# Nanobody swaps against a DUF7716 domain-containing protein

The surface this nanobody covers is assembled from strands, parts of helices and neighbouring loops, with acidic side chains interspersed among leucines and tyrosines. It belongs to a DUF7716 domain-containing protein from Pseudomonadota. All structures and binding outcomes here are computed, and none is measured.

Target sequence: MQIVKKEKIKLSDFIVFVKNNIKIVKEDFCLYCENSDEPLSQDTWCYVDEYPTGDDNGNDVFSDFVVNNDLELLYYGEQFTDVINNVLMQEDEPDIYIIIEALNYYMENDDFLDFDK

Starting nanobody: DVQLVESGGGLVQAGGSLRLSCAASGFKFKRYAMYWGRQAPGKGREWVSGINRKGRKTAYASSVKGRFTISRDNAKNTLYLQMNNLKPEDTALYYCAKDVRVIRNLTDGLDGLYWGQGTQVTVSS

Predicted starting complex, target first:
Amino acid sequence: MQIVKKEKIKLSDFIVFVKNNIKIVKEDFCLYCENSDEPLSQDTWCYVDEYPTGDDNGNDVFSDFVVNNDLELLYYGEQFTDVINNVLMQEDEPDIYIIIEALNYYMENDDFLDFDK
Amino acid sequence: DVQLVESGGGLVQAGGSLRLSCAASGFKFKRYAMYWGRQAPGKGREWVSGINRKGRKTAYASSVKGRFTISRDNAKNTLYLQMNNLKPEDTALYYCAKDVRVIRNLTDGLDGLYWGQGTQVTVSS
């Protein structure tokens, strides 16, 4: 199953896709949205696109699609899959709400949510 | 153009306090981790403190932990460093820096940072 880039996808649907394919999904994508200031929810709309390239100073250079649509980077693919893997190591059948909570926690704290505290 | 303009430096007696500011422009401030570094006379640049893009995660060099507090105001595109209980060894040119990559987790090193021009802090005995 191929990730469709540059198309609008509901976050909940993308989470399910990645979780069900966690052992084979390539991390060569980034997740983008129109407004990164708001917490993620199951109704959040997002886009999948490639990693940015780098300029001579190492700054991210985003694709024309990202720039022209004023999209903001939410996660590198490695970060996104790491969060989902971390949740799966703590709970066999996590619901979508706990995965979204873990994603929001990572965004706020640069750390993984620990279910046991 | 990315610009980082530090201010708030000056001469202060040991035990005193200063608050540094860094006005940022030319980039989307809220999307980057931000840092303070310093360079004492005759020494290399030293990492001092960092704060993630949301302002919830902070880190400090051991030499300043407990005395310095990094903060940010994303609405004002401004980074701060509150420096308390200053010591003569804190004398340095203090630099604001931005991460060159969006949403990167905090680093405790000097690589991959874009630096401002600095503000001088001098702590007299």

Numbering runs sequentially along each chain and follows no antibody scheme. Each trial makes one swap in the working design, the best variant so far, and is judged against it. The starting nanobody has no reliably predicted position on the target.

## 1. R101G

The predicted affinity class for R101G is compromised. Glycine removes a long, positive side chain from the binder's CDR3 and loosens its backbone. Neither version is placed reliably on the target, so contacts cannot explain the decline. R101 stays.

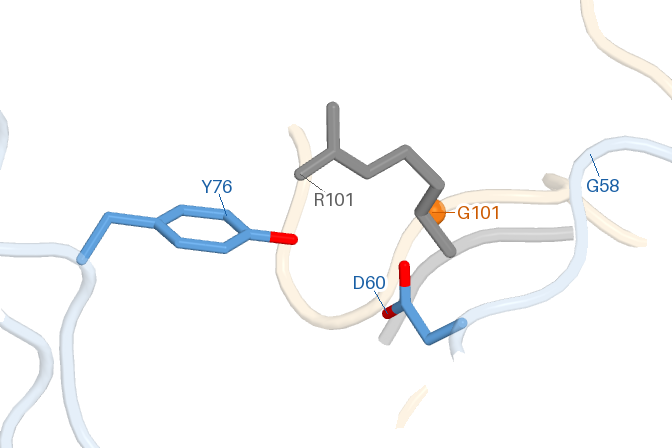
R101G is shown with the old side chain in gray, the new residue in orange and target residues G58, D60 and Y76 in blue. Here and below, any dashes link polar atoms that lie close in one sampled model; some don't hold up in repeat predictions, and the text doesn't count them.

## 2. K54H

If the binder takes on K54H, its predicted engagement with the target is impaired. Histidine is shorter than this CDR2 lysine and mostly uncharged at neutral pH. Losing positive charge may matter against an acidic target, but without a dependable pose for either version, that is conjecture. K54 stays.

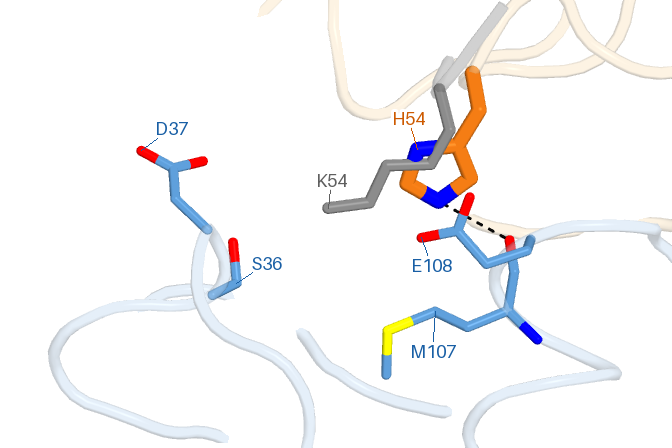
K54H is shown with target residues S36, D37, M107 and E108.

## 3. V102A

With V102A, affinity for the target is predicted to increase. The binder now has a well-defined pose, in which the backbone of its CDR3 residue A102 hydrogen-bonds to target D60 and Y76. Valine branches close to the main chain, so the smaller alanine plausibly lets that backbone approach its partners. V102A enters the working design.

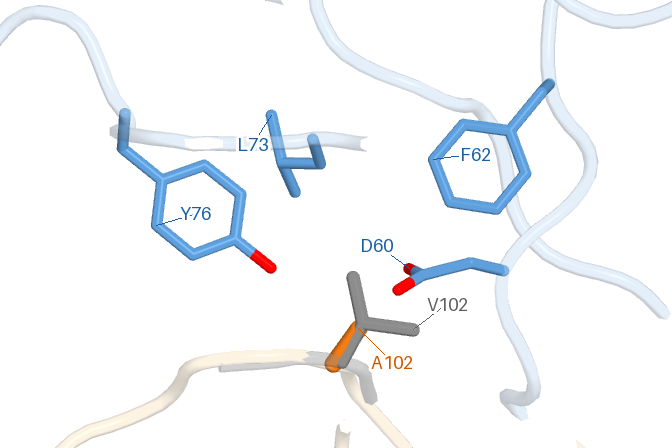
V102A is shown with target residues D60, F62, L73 and Y76.

## 4. I103L

If I103L is made, the binder is expected to bind worse. In CDR3, I103 rests against target L73, Y75 and Y76, and its backbone hydrogen-bonds to Q79. Leucine keeps L73 and Y76 and reaches L74, but gives up Y75 and Q79. Elsewhere, binder R31 loses its packing against target E72, and binder L106 its backbone bond to target D110. Since the two side chains are equal in size, shape seems to matter on this hydrophobic patch. I103 stays.

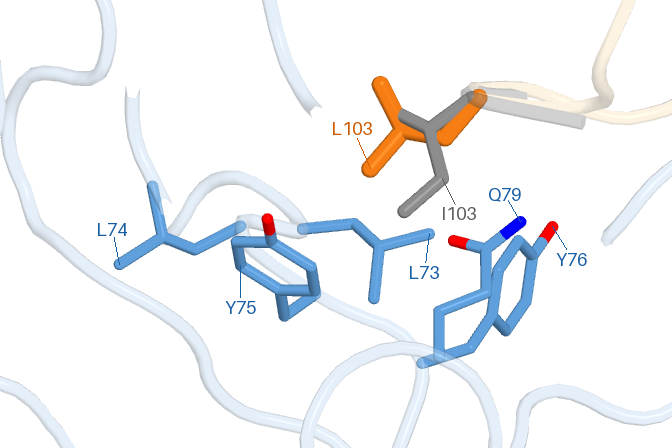
I103L is shown with target residues L73, L74, Y75, Y76 and Q79.

## 5. R101Y

For R101Y, predicted affinity is compromised. Binder R101 forms a salt bridge with target D60 and lies against Y76, whereas tyrosine only grazes them. Binder R31 also loses its hydrogen bond to the backbone of target L73. A neutral ring apparently cannot replace arginine's combination of reach and charge, which glycine also lacks. R101 stays.

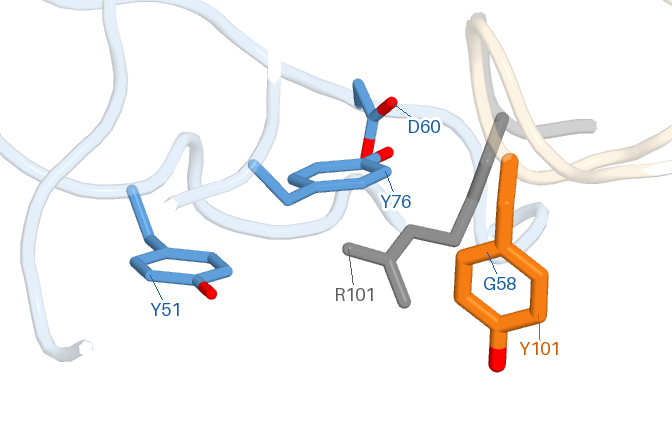
R101Y is shown with target residues Y51, G58, D60 and Y76.

## 6. N52G

If the binder takes on N52G, its modelled engagement is severely impaired. In CDR2, N52 hydrogen-bonds to the backbone of target E108 and sits against D110. With glycine, the binder can no longer be placed with confidence. Loss of the amide and added loop flexibility could both contribute. The working design keeps N52.

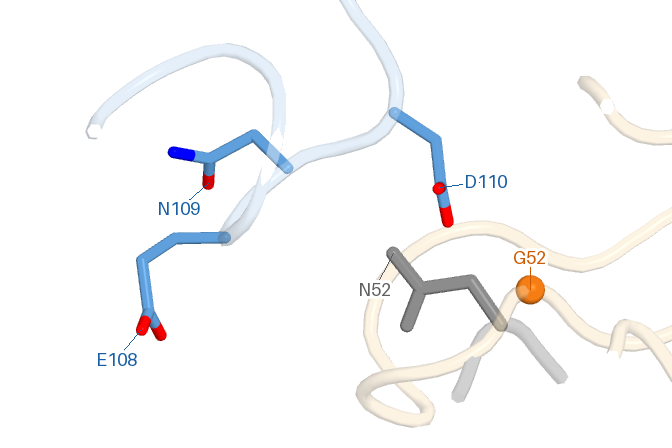
N52G is shown with target residues E108, N109 and D110.

## 7. I103P

In the event of I103P, predicted affinity decreases sharply. Binder I103 offers packing against target L73, Y75 and Y76 and a backbone hydrogen bond to Q79, while the proline variant has no trustworthy pose. Proline has less reach, restricts the backbone and lacks an amide hydrogen, so it may disturb the fit more deeply than leucine does. I103 stays.

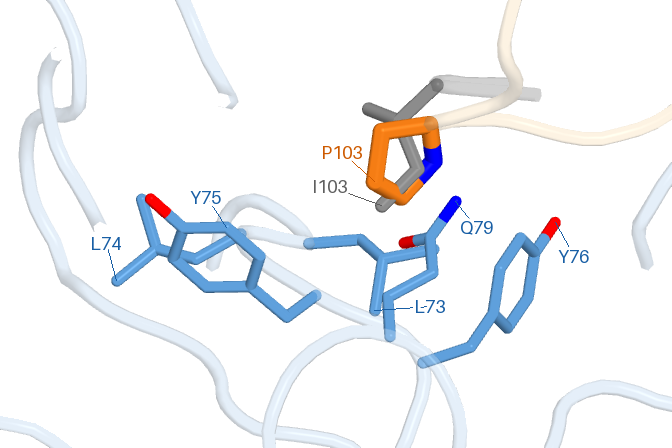
I103P is shown with target residues L73, L74, Y75, Y76 and Q79.

## 8. L106R

If L106R is made, the binder is predicted to bind worse. L106, in CDR3, hydrogen-bonds to target D110 through its backbone, and with arginine the pose becomes uncertain. A positive charge near an aspartate might look attractive, but proximity does not guarantee a salt bridge. The backbone contact alone does not explain the preference for leucine, which is retained.

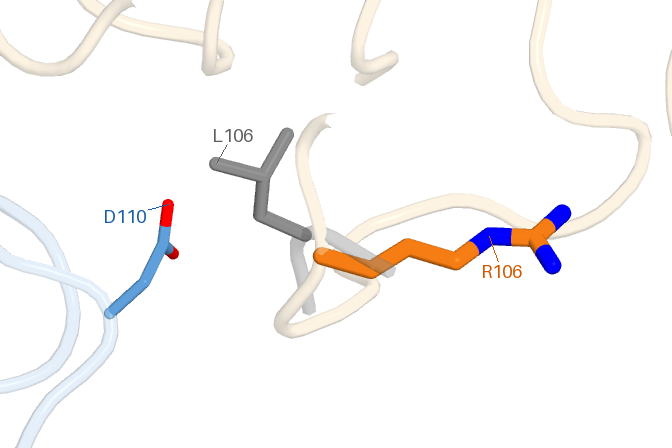
L106R is shown with target residue D110.

## 9. R56N

The predicted affinity class for R56N is heavily compromised. The binder's CDR2 residue R56 lies against target E108, and the asparagine variant has no dependable placement. A short, neutral side chain probably sacrifices both the reach and the electrostatic attraction that suit this glutamate. R56 stays.

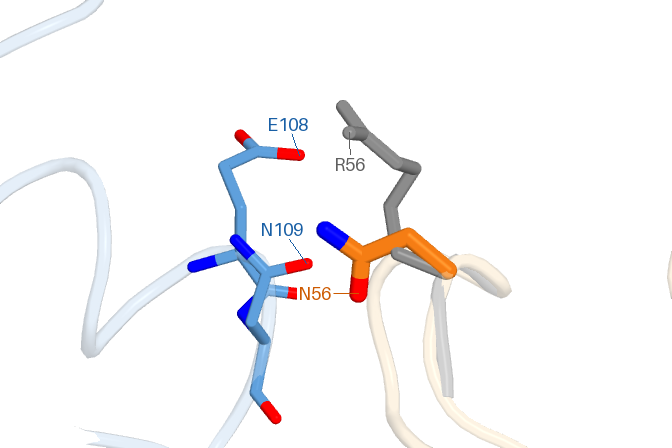
R56N is shown with target residues E108 and N109, the variant laid onto the earlier design's pose.

## 10. R31Y

If the binder takes on R31Y, its engagement is expected to be enhanced. In CDR1, R31 forms a salt bridge with target E72, hydrogen-bonds to S36 and the L73 backbone, and presses against E72 and L73. Tyrosine retains only the packing against E72. The contacts do not explain the gain, a reminder that a well-connected residue can still be improved upon. R31Y joins V102A in the working design.

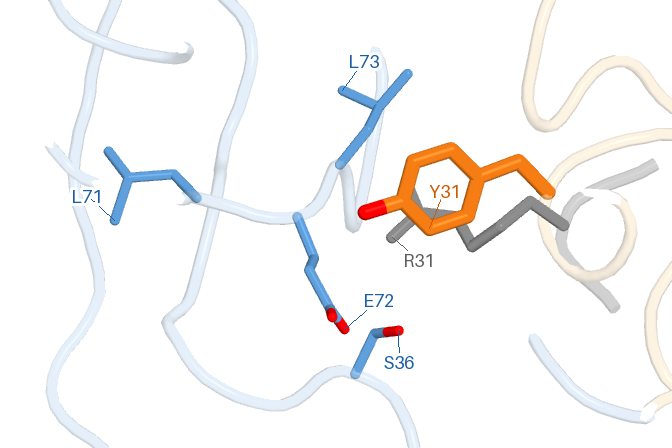
R31Y is shown with target residues S36, L71, E72 and L73.

## 11. R56E

With R56E, computed affinity decreases. In the current working design, binder R56 both lies against target E108 and forms a salt bridge with it. Glutamate preserves the packing but loses the bridge and brings like charges together. Taken with R56N, this suggests that both length and positive charge are useful here. R56 stays.

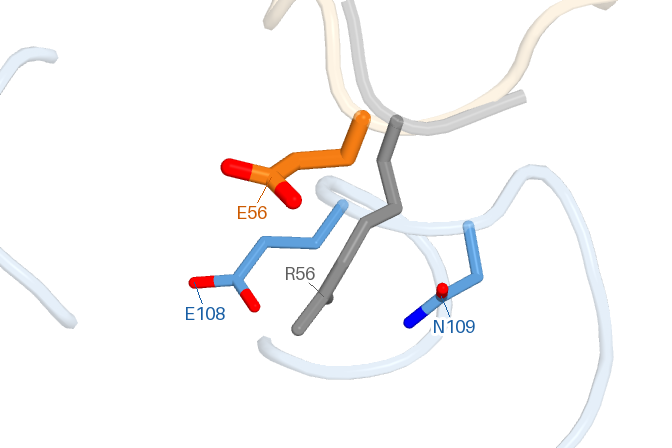
R56E is shown with target residues E108 and N109.

## 12. R53Y

If R53Y is made, the binder is predicted to bind about equally well. In CDR2, R53 merely brushes target L74 and M107, and tyrosine has only a glancing contact with M107. Such marginal involvement is consistent with an even exchange. The working design keeps R53.

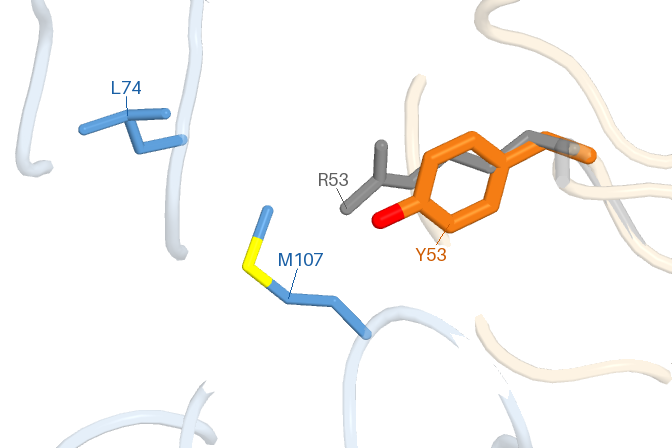
R53Y is shown with target residues L74 and M107.

## 13. Y31N

For Y31N, predicted affinity is improved. Binder Y31 leans on target E72, while asparagine only skims S36, E72 and L73. New packing appears elsewhere, between binder K28 and target E72 and between binder Y114 and target N59. With tyrosine ahead of arginine and asparagine ahead of both, a less engaged residue at 31 may let other parts of the binder settle. N31 is carried forward.

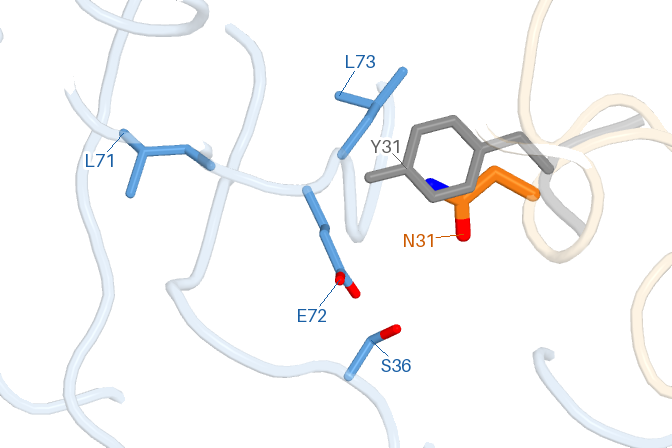
Y31N is shown with target residues S36, L71, E72 and L73.

## 14. R53Y alongside N31

If the binder now takes on R53Y, its predicted engagement is enhanced. Locally the picture is as before: arginine lightly touches target L74 and M107, and tyrosine just M107. Farther away, binder I103 gains packing against target L74 and loses its backbone bond to Q79, a trade that does not clearly explain the benefit. The background differs from trial 12 only at position 31, so the value of this swap appears to depend on that residue. Y53 enters the working design.

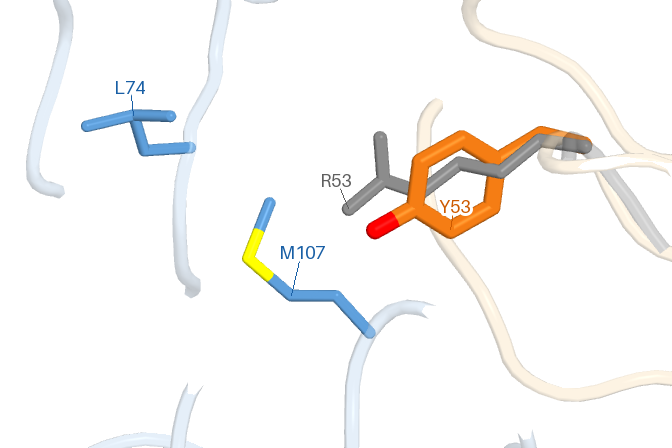
R53Y is shown with target residues L74 and M107.

## 15. N105G

In the event of N105G, affinity is expected to fall steeply. In CDR3, N105 hydrogen-bonds to target Y106 and sits against D110, whereas glycine makes only faint contact with the stretch from M107 to D110. Binder Y53 gains packing against target M107, but binder Y32 loses its hydrogen bond to target D60, and binder N52 loses its hydrogen bond and packing with target D110. N105 therefore seems to help position the other loops too, and it stays.

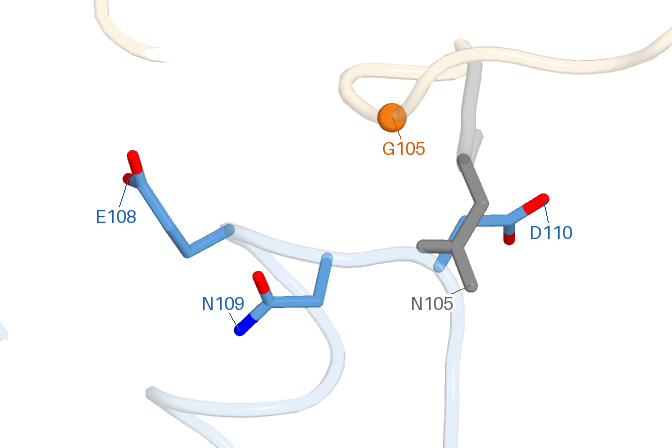
N105G is shown with target residues E108, N109 and D110, the old binder laid onto the new pose.

## 16. K28Y

If K28Y is made, the binder is predicted to bind far worse. In CDR1, K28 forms salt bridges with target D70 and E72 and lies along E72. Tyrosine manages only a hydrogen bond to D70. Binder K54 also loses its bond to the backbone of target S36, and binder I103 its packing against target L74. A neutral hydroxyl is probably a poor substitute for a positive charge between these carboxylates. K28 stays.

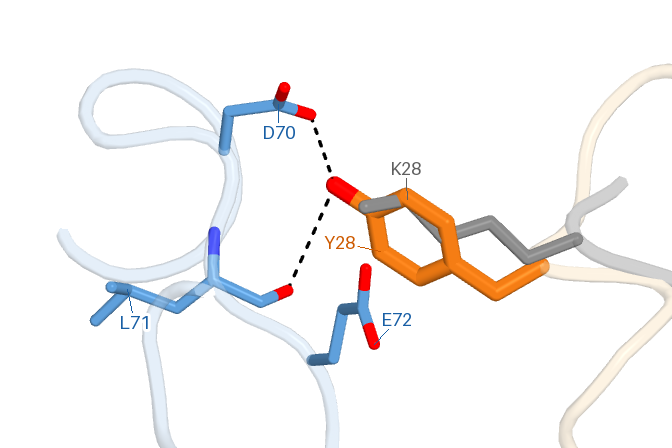
K28Y is shown with target residues D70, L71 and E72.

## The final design and what the target wants

The best design in the series carries R31N/R53Y/V102A. It is predicted to bind far better than the start, with a confidently modelled interface.

Final nanobody: DVQLVESGGGLVQAGGSLRLSCAASGFKFKNYAMYWGRQAPGKGREWVSGINYKGRKTAYASSVKGRFTISRDNAKNTLYLQMNNLKPEDTALYYCAKDVRAIRNLTDGLDGLYWGQGTQVTVSS

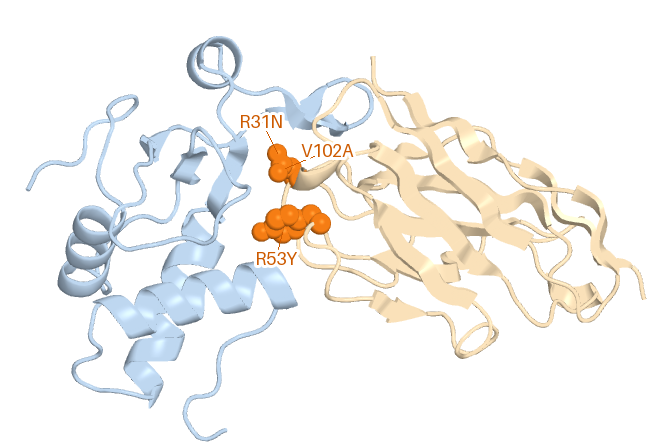
The whole final complex is shown with the target in pale blue, the binder in pale orange and the side chains that differ from the start as orange spheres.

The predictions favor long, positive side chains where they can reach the target's acids: binder K28 at D70 and E72, R101 at D60, and R56 and K54 beside E108. Binder K30 also bridges to target D37 and E72, though no trial tests it.

In CDR3, they favor a small alanine at 102, whose backbone meets target D60 and Y76, followed by isoleucine at 103 against target L73 through Y76. The binder's asparagines at 52 and 105 supply hydrogen bonds around target Y106, E108 and D110, supported by the backbone of binder L106. At the lightly contacting binder positions, asparagine is preferred at 31 and, in its company, tyrosine at 53.

The predictions argue against glycine at binder positions 52, 101 or 105, leucine or proline at 103, and removing or reversing the charges that face the target's acids. They also caution against adding positive charge indiscriminately: even on this acidic surface, neutral residues outrank arginine at 31, at 106 and, once N31 is present, at 53.